A phenylalanine on one helix of FlgN from Halodesulfovibrio sits at the middle of this binding site, surrounded by side chains from a 65-residue minibinder made of an N-terminal loop and two helices. All the structures and binding outcomes here come from computational prediction, not from measurement.

Target sequence: MRVQPMDELITLLSKQAEQIEKLESHAATLAHDPQQIQRYRCILEEKARLLSGLAHLSQPITKKMPPEKATPVQHMLNRFSQSATTSMRIGSPFYMSALLYPQDHQPGQPNDLQLFIQQLKEQE

Starting binder: GFDFLALTEEQLLEEARKAIKKFGELFEQLEESEKSTEEDFKNLKEDLEFNVKLIEKLYKEQFGN

Modelled complex:
Amino acid sequence: MRVQPMDELITLLSKQAEQIEKLESHAATLAHDPQQIQRYRCILEEKARLLSGLAHLSQPITKKMPPEKATPVQHMLNRFSQSATTSMRIGSPFYMSALLYPQDHQPGQPNDLQLFIQQLKEQE
Amino acid sequence: GFDFLALTEEQLLEEARKAIKKFGELFEQLEESEKSTEEDFKNLKEDLEFNVKLIEKLYKEQFGN
């Protein structure tokens, strides 16, 4: 059975979003313990690392898509990955923790990657 | 959501100072690179502005009135 590129992309991004949620939940258990600051930083660096590679990881799939669909997808994924790369170059745990979250984000709302995935599903 | 790391006021200000210094270094690297574009500068500027606003928000929430 042939899988369409958009469905393949949604599956990949959803798995990455789930991994990021696991990392965020783990970091949250450490966020208020100064003795765990190094582990907290390592977890957030892994979140940033996953996002920094996301555009590249998605390329084999987006190359199968028509250019008019692929271009805005590639642009959004590139922006996610660029911000994550910058966060690691700066070494700021605050910036790493804030990746995917606009400043007006409220608890219970989806993050930027989850919103993007939802938008892709609606285009199908 | 996610939780921010709880730091003392002194620790938060030190992290902000380190981030600003590092952004300065990144801008210098872009200025020296023959391959950098206007889009690269725009993106780095936006990342800097976001980081500054984030630190201001955290400072106000934890240590402001």

That phenylalanine is the target's F94, and the binder starts with F4, L7, L12, E15, L54, I55 and L58 against it. The binder's loop also reaches target A31, I37 and Y40, helix 1 runs past R41, R89 and I90, and helix 2 faces Y95 and Q103. Each design makes one binder mutation and is compared with the parent sequence, meaning the best one so far.

L5->S, in the loop, is predicted to be harmless. The leucine lies against target A31, I37 and Y40, with a backbone hydrogen bond to Y40, whereas serine only grazes A31 and H32. Binder F4 picks up target P93, which may offset the loss. With no net gain, the parent keeps leucine.

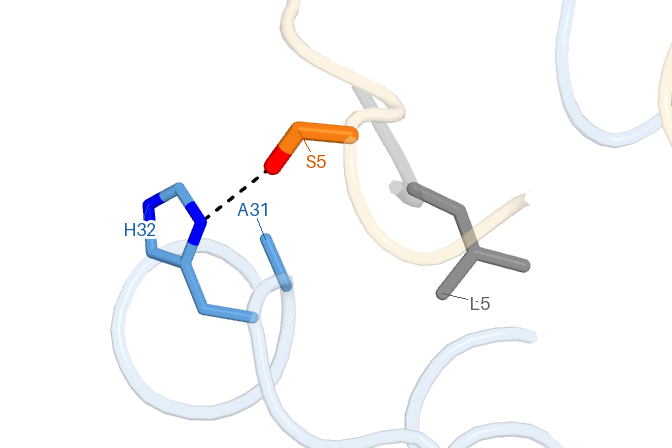
L5->S near target A31 and H32, with the old binder overlaid on the new pose; the old side chain is gray, the new one orange and target residues blue. Only one of the repeated predictions is pictured each time, with dashes for its possible hydrogen bonds; a bond that most other predictions lack is treated as absent in the text.

Next door, A6->M leaves predicted affinity about level. The backbone hydrogen bond to target A31 survives, as it needs no particular side chain. Methionine adds contact with target H32, and binder F4 reaches target S97, but the extra packing brings no clear benefit and is not carried forward.

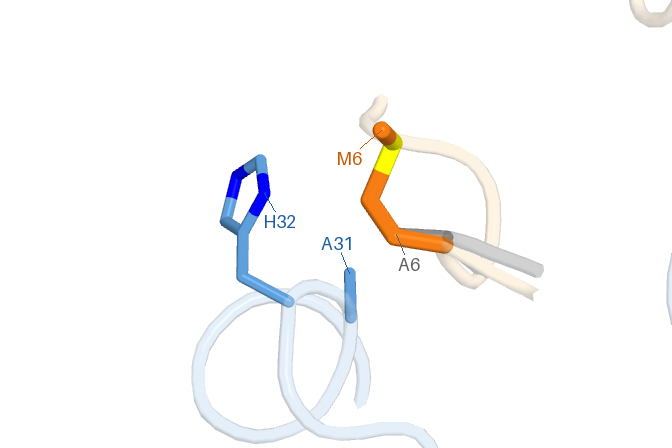
A6->M beside target A31 and H32.

With D47->N in helix 2, predicted affinity falls. The aspartate forms a salt bridge with target R79 and hydrogen bonds to S83, T86 and Y95. The asparagine design cannot be placed reliably, so its contacts are unknown. Asparagine has nearly the same shape but is neutral and trades an acceptor for a donor, which suggests that this polar cluster prefers a carboxylate.

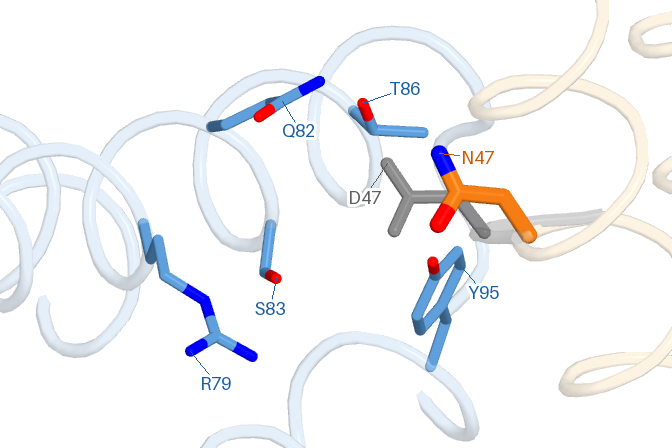
D47->N among target R79, Q82, S83, T86 and Y95.

G1->Q makes little difference to predicted affinity. Glycine at the binder's tip only brushes target E24, Y101 and H105, and glutamine is just as loosely associated with H105, Q106 and P107. Neither seems to anchor anything, and glycine stays.

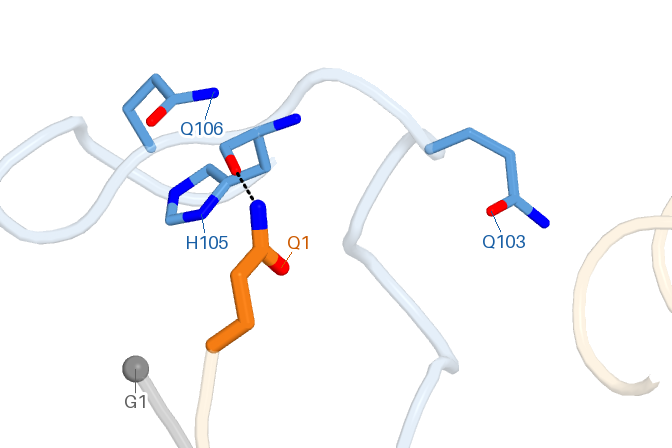
G1->Q near target Q103, H105 and Q106, with the old binder overlaid on the new pose.

In helix 1, K22->Y is predicted to be harmful. Lysine rests against target R89 and I90, presumably using the hydrocarbon part of its flexible side chain. A rigid ring may fit that space poorly, though the tyrosine design gives no dependable pose to check this against.

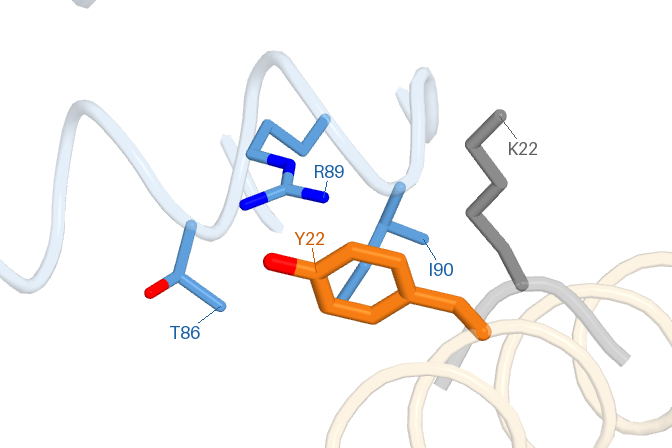
K22->Y with target T86, R89 and I90.

Predicted affinity rises sharply with L12->F, also in helix 1. Both side chains contact target F94, but phenylalanine offers a broader, aromatic surface that probably fits the target's ring better. The interface adjusts elsewhere too: binder F23 and N51 gain contact with target Y95, F23 loses its packing and D47 its hydrogen bond with target T86, and binder K18 comes near the like-charged target R41. This design becomes the parent sequence.

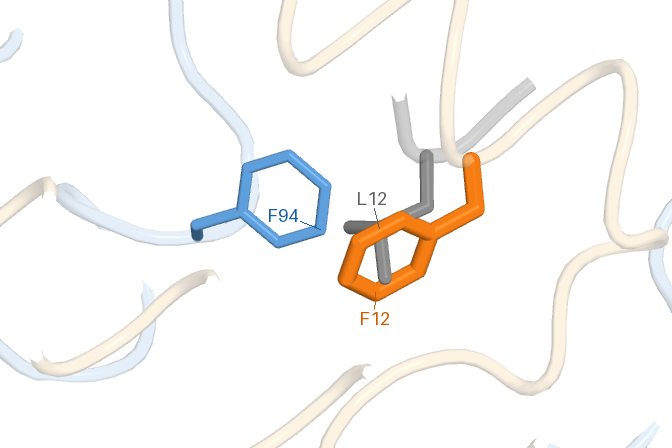
L12->F beside target F94.

Further along that helix, L26->D is predicted to be very harmful. Leucine lies against target R89 and I90. Aspartate keeps R89 and even forms a salt bridge with it, but loses I90, while binder N43 loses its hydrogen bond to target Q82. A likely explanation is that stripping water from a carboxylate in this packed spot costs more than the ion pair returns.

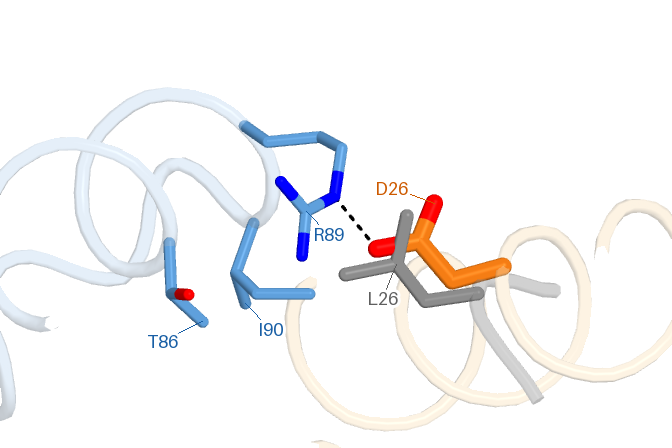
L26->D facing target T86, R89 and I90.

N51->L, in helix 2, lowers predicted affinity. Asparagine and leucine both sit against target Y95, and no other contact changes, so the contacts do not explain the drop. Making an interface residue more hydrophobic is no guarantee of improvement.

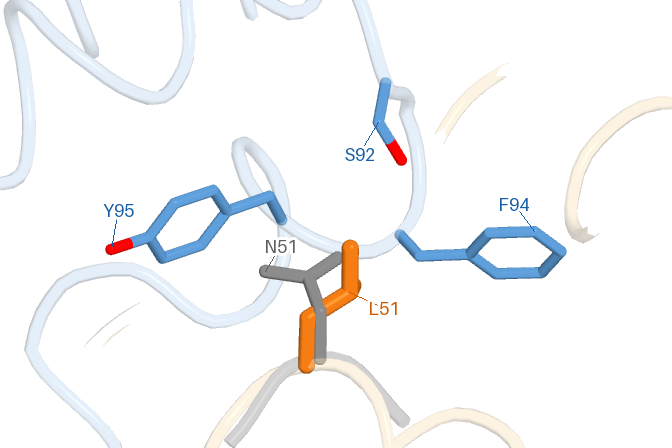
N51->L near target S92, F94 and Y95.

The charge reversal K57->E is predicted to be harmful. From helix 2, lysine donates a hydrogen bond to the backbone of target Q103. Glutamate cannot donate that bond and hardly reaches Q103. The backbone hydrogen bond from binder F50 to Q103 also disappears, so the lysine may help hold this edge of the interface together.

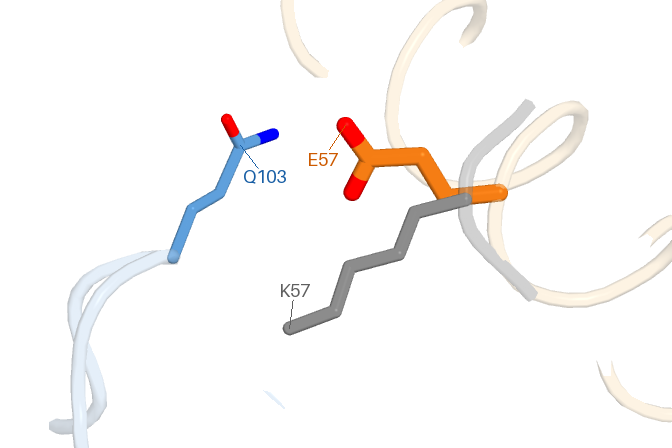
K57->E next to target Q103.

With E15->R in helix 1, predicted affinity falls steeply. Glutamate makes a salt bridge with target R41 while lying against I37, P93 and F94. No trustworthy pose emerges for the arginine design. The natural inference is that an attraction to R41 has become a repulsion, right beside the center of the site.

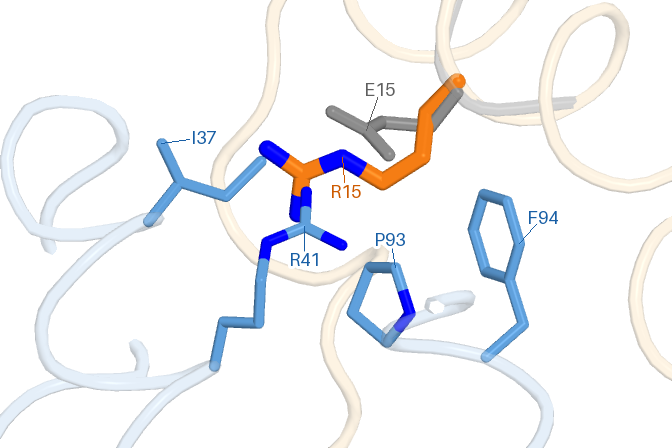
E15->R overlaid on the parent's pose, with target I37, R41, P93 and F94.

F12->Y is predicted to be strongly harmful. The ring still meets target F94, but binder N43 loses its hydrogen bond to target Q82, N51 leaves target Y95, and L58 leaves F94. Tyrosine adds only a hydroxyl, which may be hard to accommodate in the nonpolar cluster and so nudge helix 2 out of place. Being aromatic is evidently not enough at position 12.

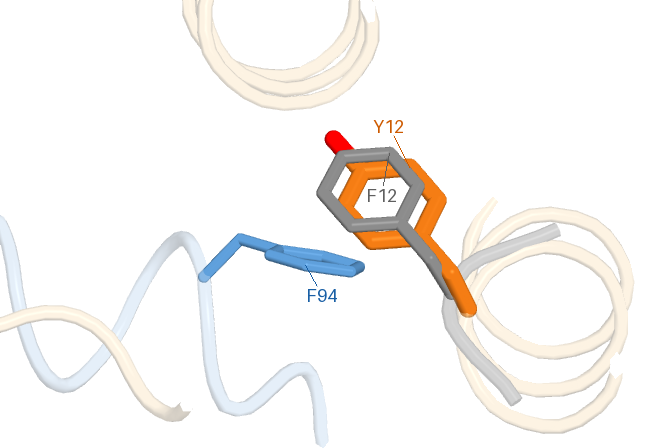
F12->Y beside target F94.

E15->K brings a large fall in predicted affinity. It removes the glutamate that pairs with target R41, and the resulting complex is too uncertain to read contacts from. Two differently shaped cations now give the same result, which points to charge as the cause. Without a neutral replacement, the lost salt bridge cannot be separated from the added repulsion.

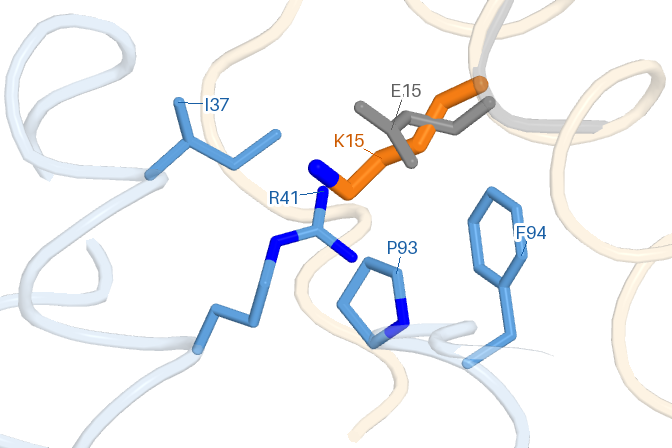
E15->K overlaid on the parent's pose, with target I37, R41, P93 and F94.

Back at position 26, L26->V is predicted to be harmless. The shorter valine keeps contact with target R89 and gives up I90. Aspartate also loses I90 and fares far worse, so its trouble probably lies in its charge more than in that missing contact. Either aliphatic residue serves, and the parent retains leucine.

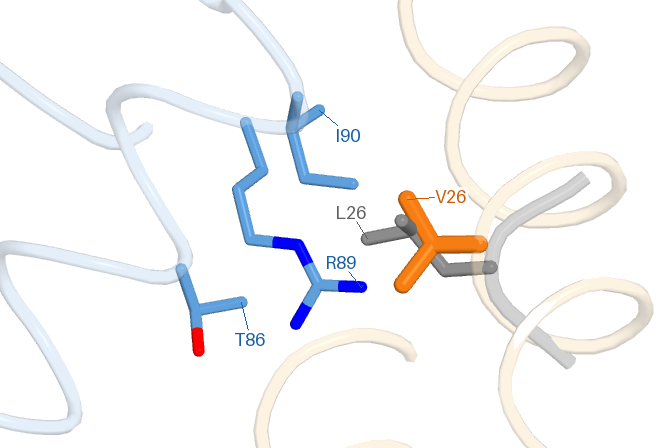
L26->V facing target T86, R89 and I90.

Predicted affinity drops with F23->W in helix 1. Tryptophan touches the same target residues as phenylalanine, I90 and Y95, so the contacts offer no explanation. The larger ring may simply crowd a space that phenylalanine already fills.

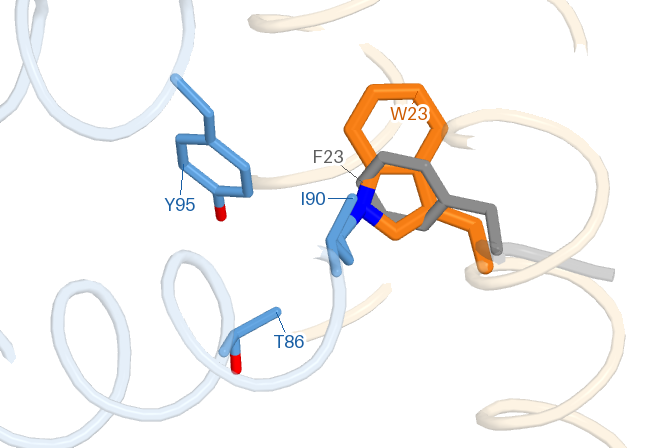
F23->W among target T86, I90 and Y95.

On helix 2, F50->M is predicted to be harmful. Phenylalanine covers target A98 and Q103 and makes a backbone hydrogen bond to Q103, while methionine turns to Y95 instead. Binder F23 and N51 both lose Y95. New contacts from binder N51 to target S92 and from binder F4 to target S97 apparently do not make up for this, suggesting that the ring helps organize its neighbors.

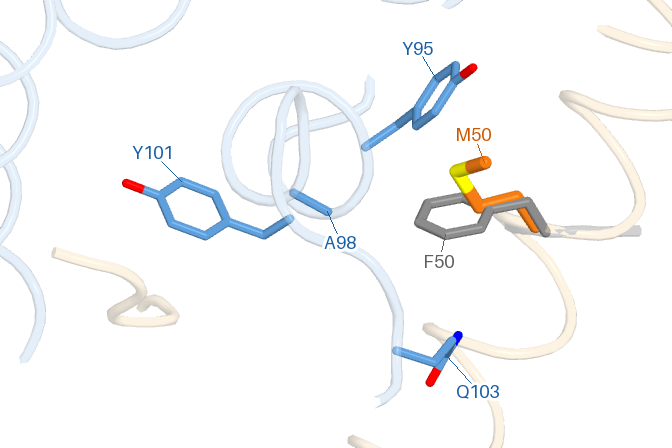
F50->M with target Y95, A98, Y101 and Q103.

L58->A leaves predicted affinity essentially unchanged. Leucine reaches target F94 from late in helix 2, and alanine makes no lasting target contact. The binder's loop also loosens, with D3 leaving target A28, F4 leaving F94, and L5 losing its backbone bond to target Y40. The contacts do not show why this is tolerated, but not every partner of F94 seems essential. Leucine is kept.

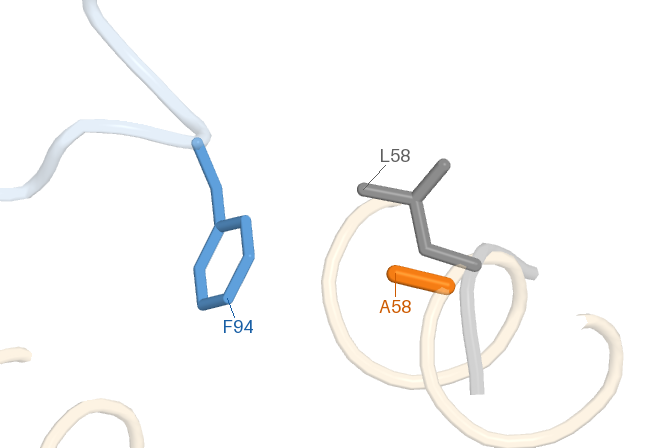
L58->A near target F94.

Q29->E, in helix 1, is predicted to be helpful. Glutamine has no consistent partner on the target, whereas the similarly sized glutamate forms a salt bridge with R89. Aspartate at position 26 pairs with that same arginine, but position 29 probably lets the charge stay hydrated at the rim, and no nonpolar contact is sacrificed. E29 joins F12 in the parent sequence.

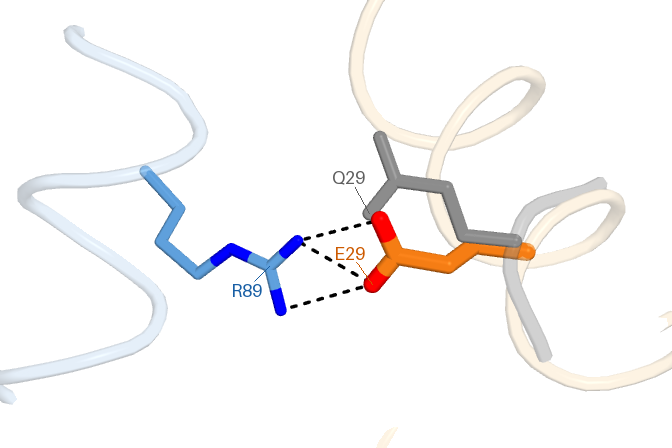
Q29->E beside target R89.

When L5->S is made in this parent, predicted affinity rises. Leucine's contacts with target A31, I37 and Y40 give way to a hydrogen bond from serine to H32. Binder D3 also bonds to H32, and binder F4 gains target L44 and S97, so the smaller residue seems to let the loop settle differently. The same mutation is neutral in the starting binder, which lacks F12 and E29, showing how an outcome can depend on the background. S5 is carried forward.

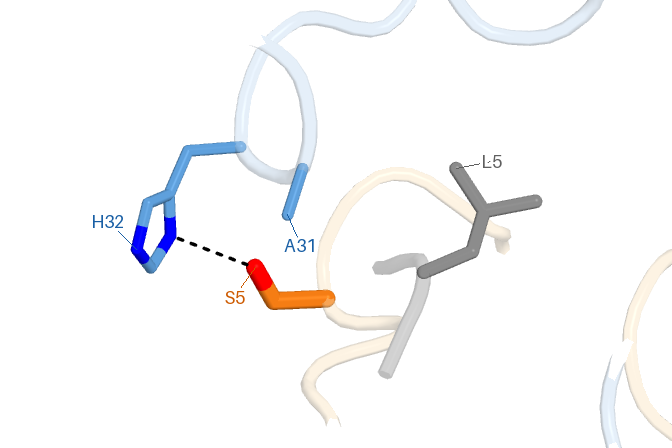
L5->S near target A31 and H32, with the old binder overlaid on the new pose.

With serine as its neighbor, A6->M is predicted to be harmless. Alanine now nestles against target H32, D33, P34 and I37. Methionine contacts A31, D33, I37 and Y40, and both its backbone and binder S5 hydrogen bond to the backbone of A31. This looks like an even trade of contacts, and alanine stays.

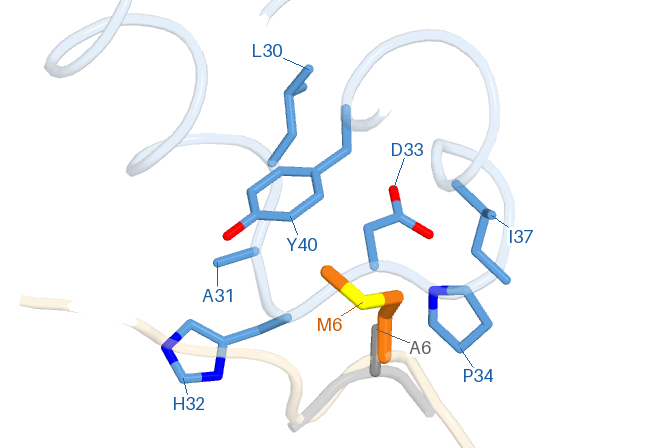
A6->M with target A31, H32, D33, P34, I37 and Y40.

The best design overall combines L5->S, L12->F and Q29->E. Its predicted affinity is far above that of the starting binder, and its interface is modelled with confidence.

Final binder: GFDFSALTEEQFLEEARKAIKKFGELFEELEESEKSTEEDFKNLKEDLEFNVKLIEKLYKEQFGN

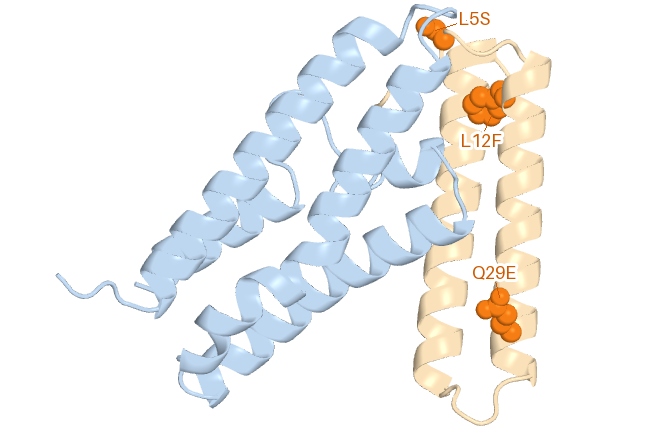
The whole final complex, with the target pale blue, the binder pale orange and side chains that differ from the start as orange spheres.

For this target, the predictions favor a nonpolar cradle around F94, built from binder F4, L7, F12, L54, I55 and the more dispensable L58. Position 12 does much better with phenylalanine than with leucine or tyrosine. Phenylalanine is also preferred over tryptophan at 23, against target I90, and over methionine at 50, against target A98 and Q103. Position 26 suits an aliphatic residue such as leucine or valine.

Around that core, they favor well-placed polar groups on the binder: E15 for target R41, E29 for target R89, D47 and N51 beside target Y95, and K57 as a donor to the backbone of target Q103. Once F12 and E29 are present, a serine at 5 that can bond to target H32 is favored too. Longer side chains at 1 and 6 bring no predicted gain.

The changes to avoid most are a positive charge at 15, aspartate at 26 and a hydroxyl on the ring at 12. Tyrosine at 22, asparagine at 47, leucine at 51 and glutamate at 57 are also predicted to weaken binding.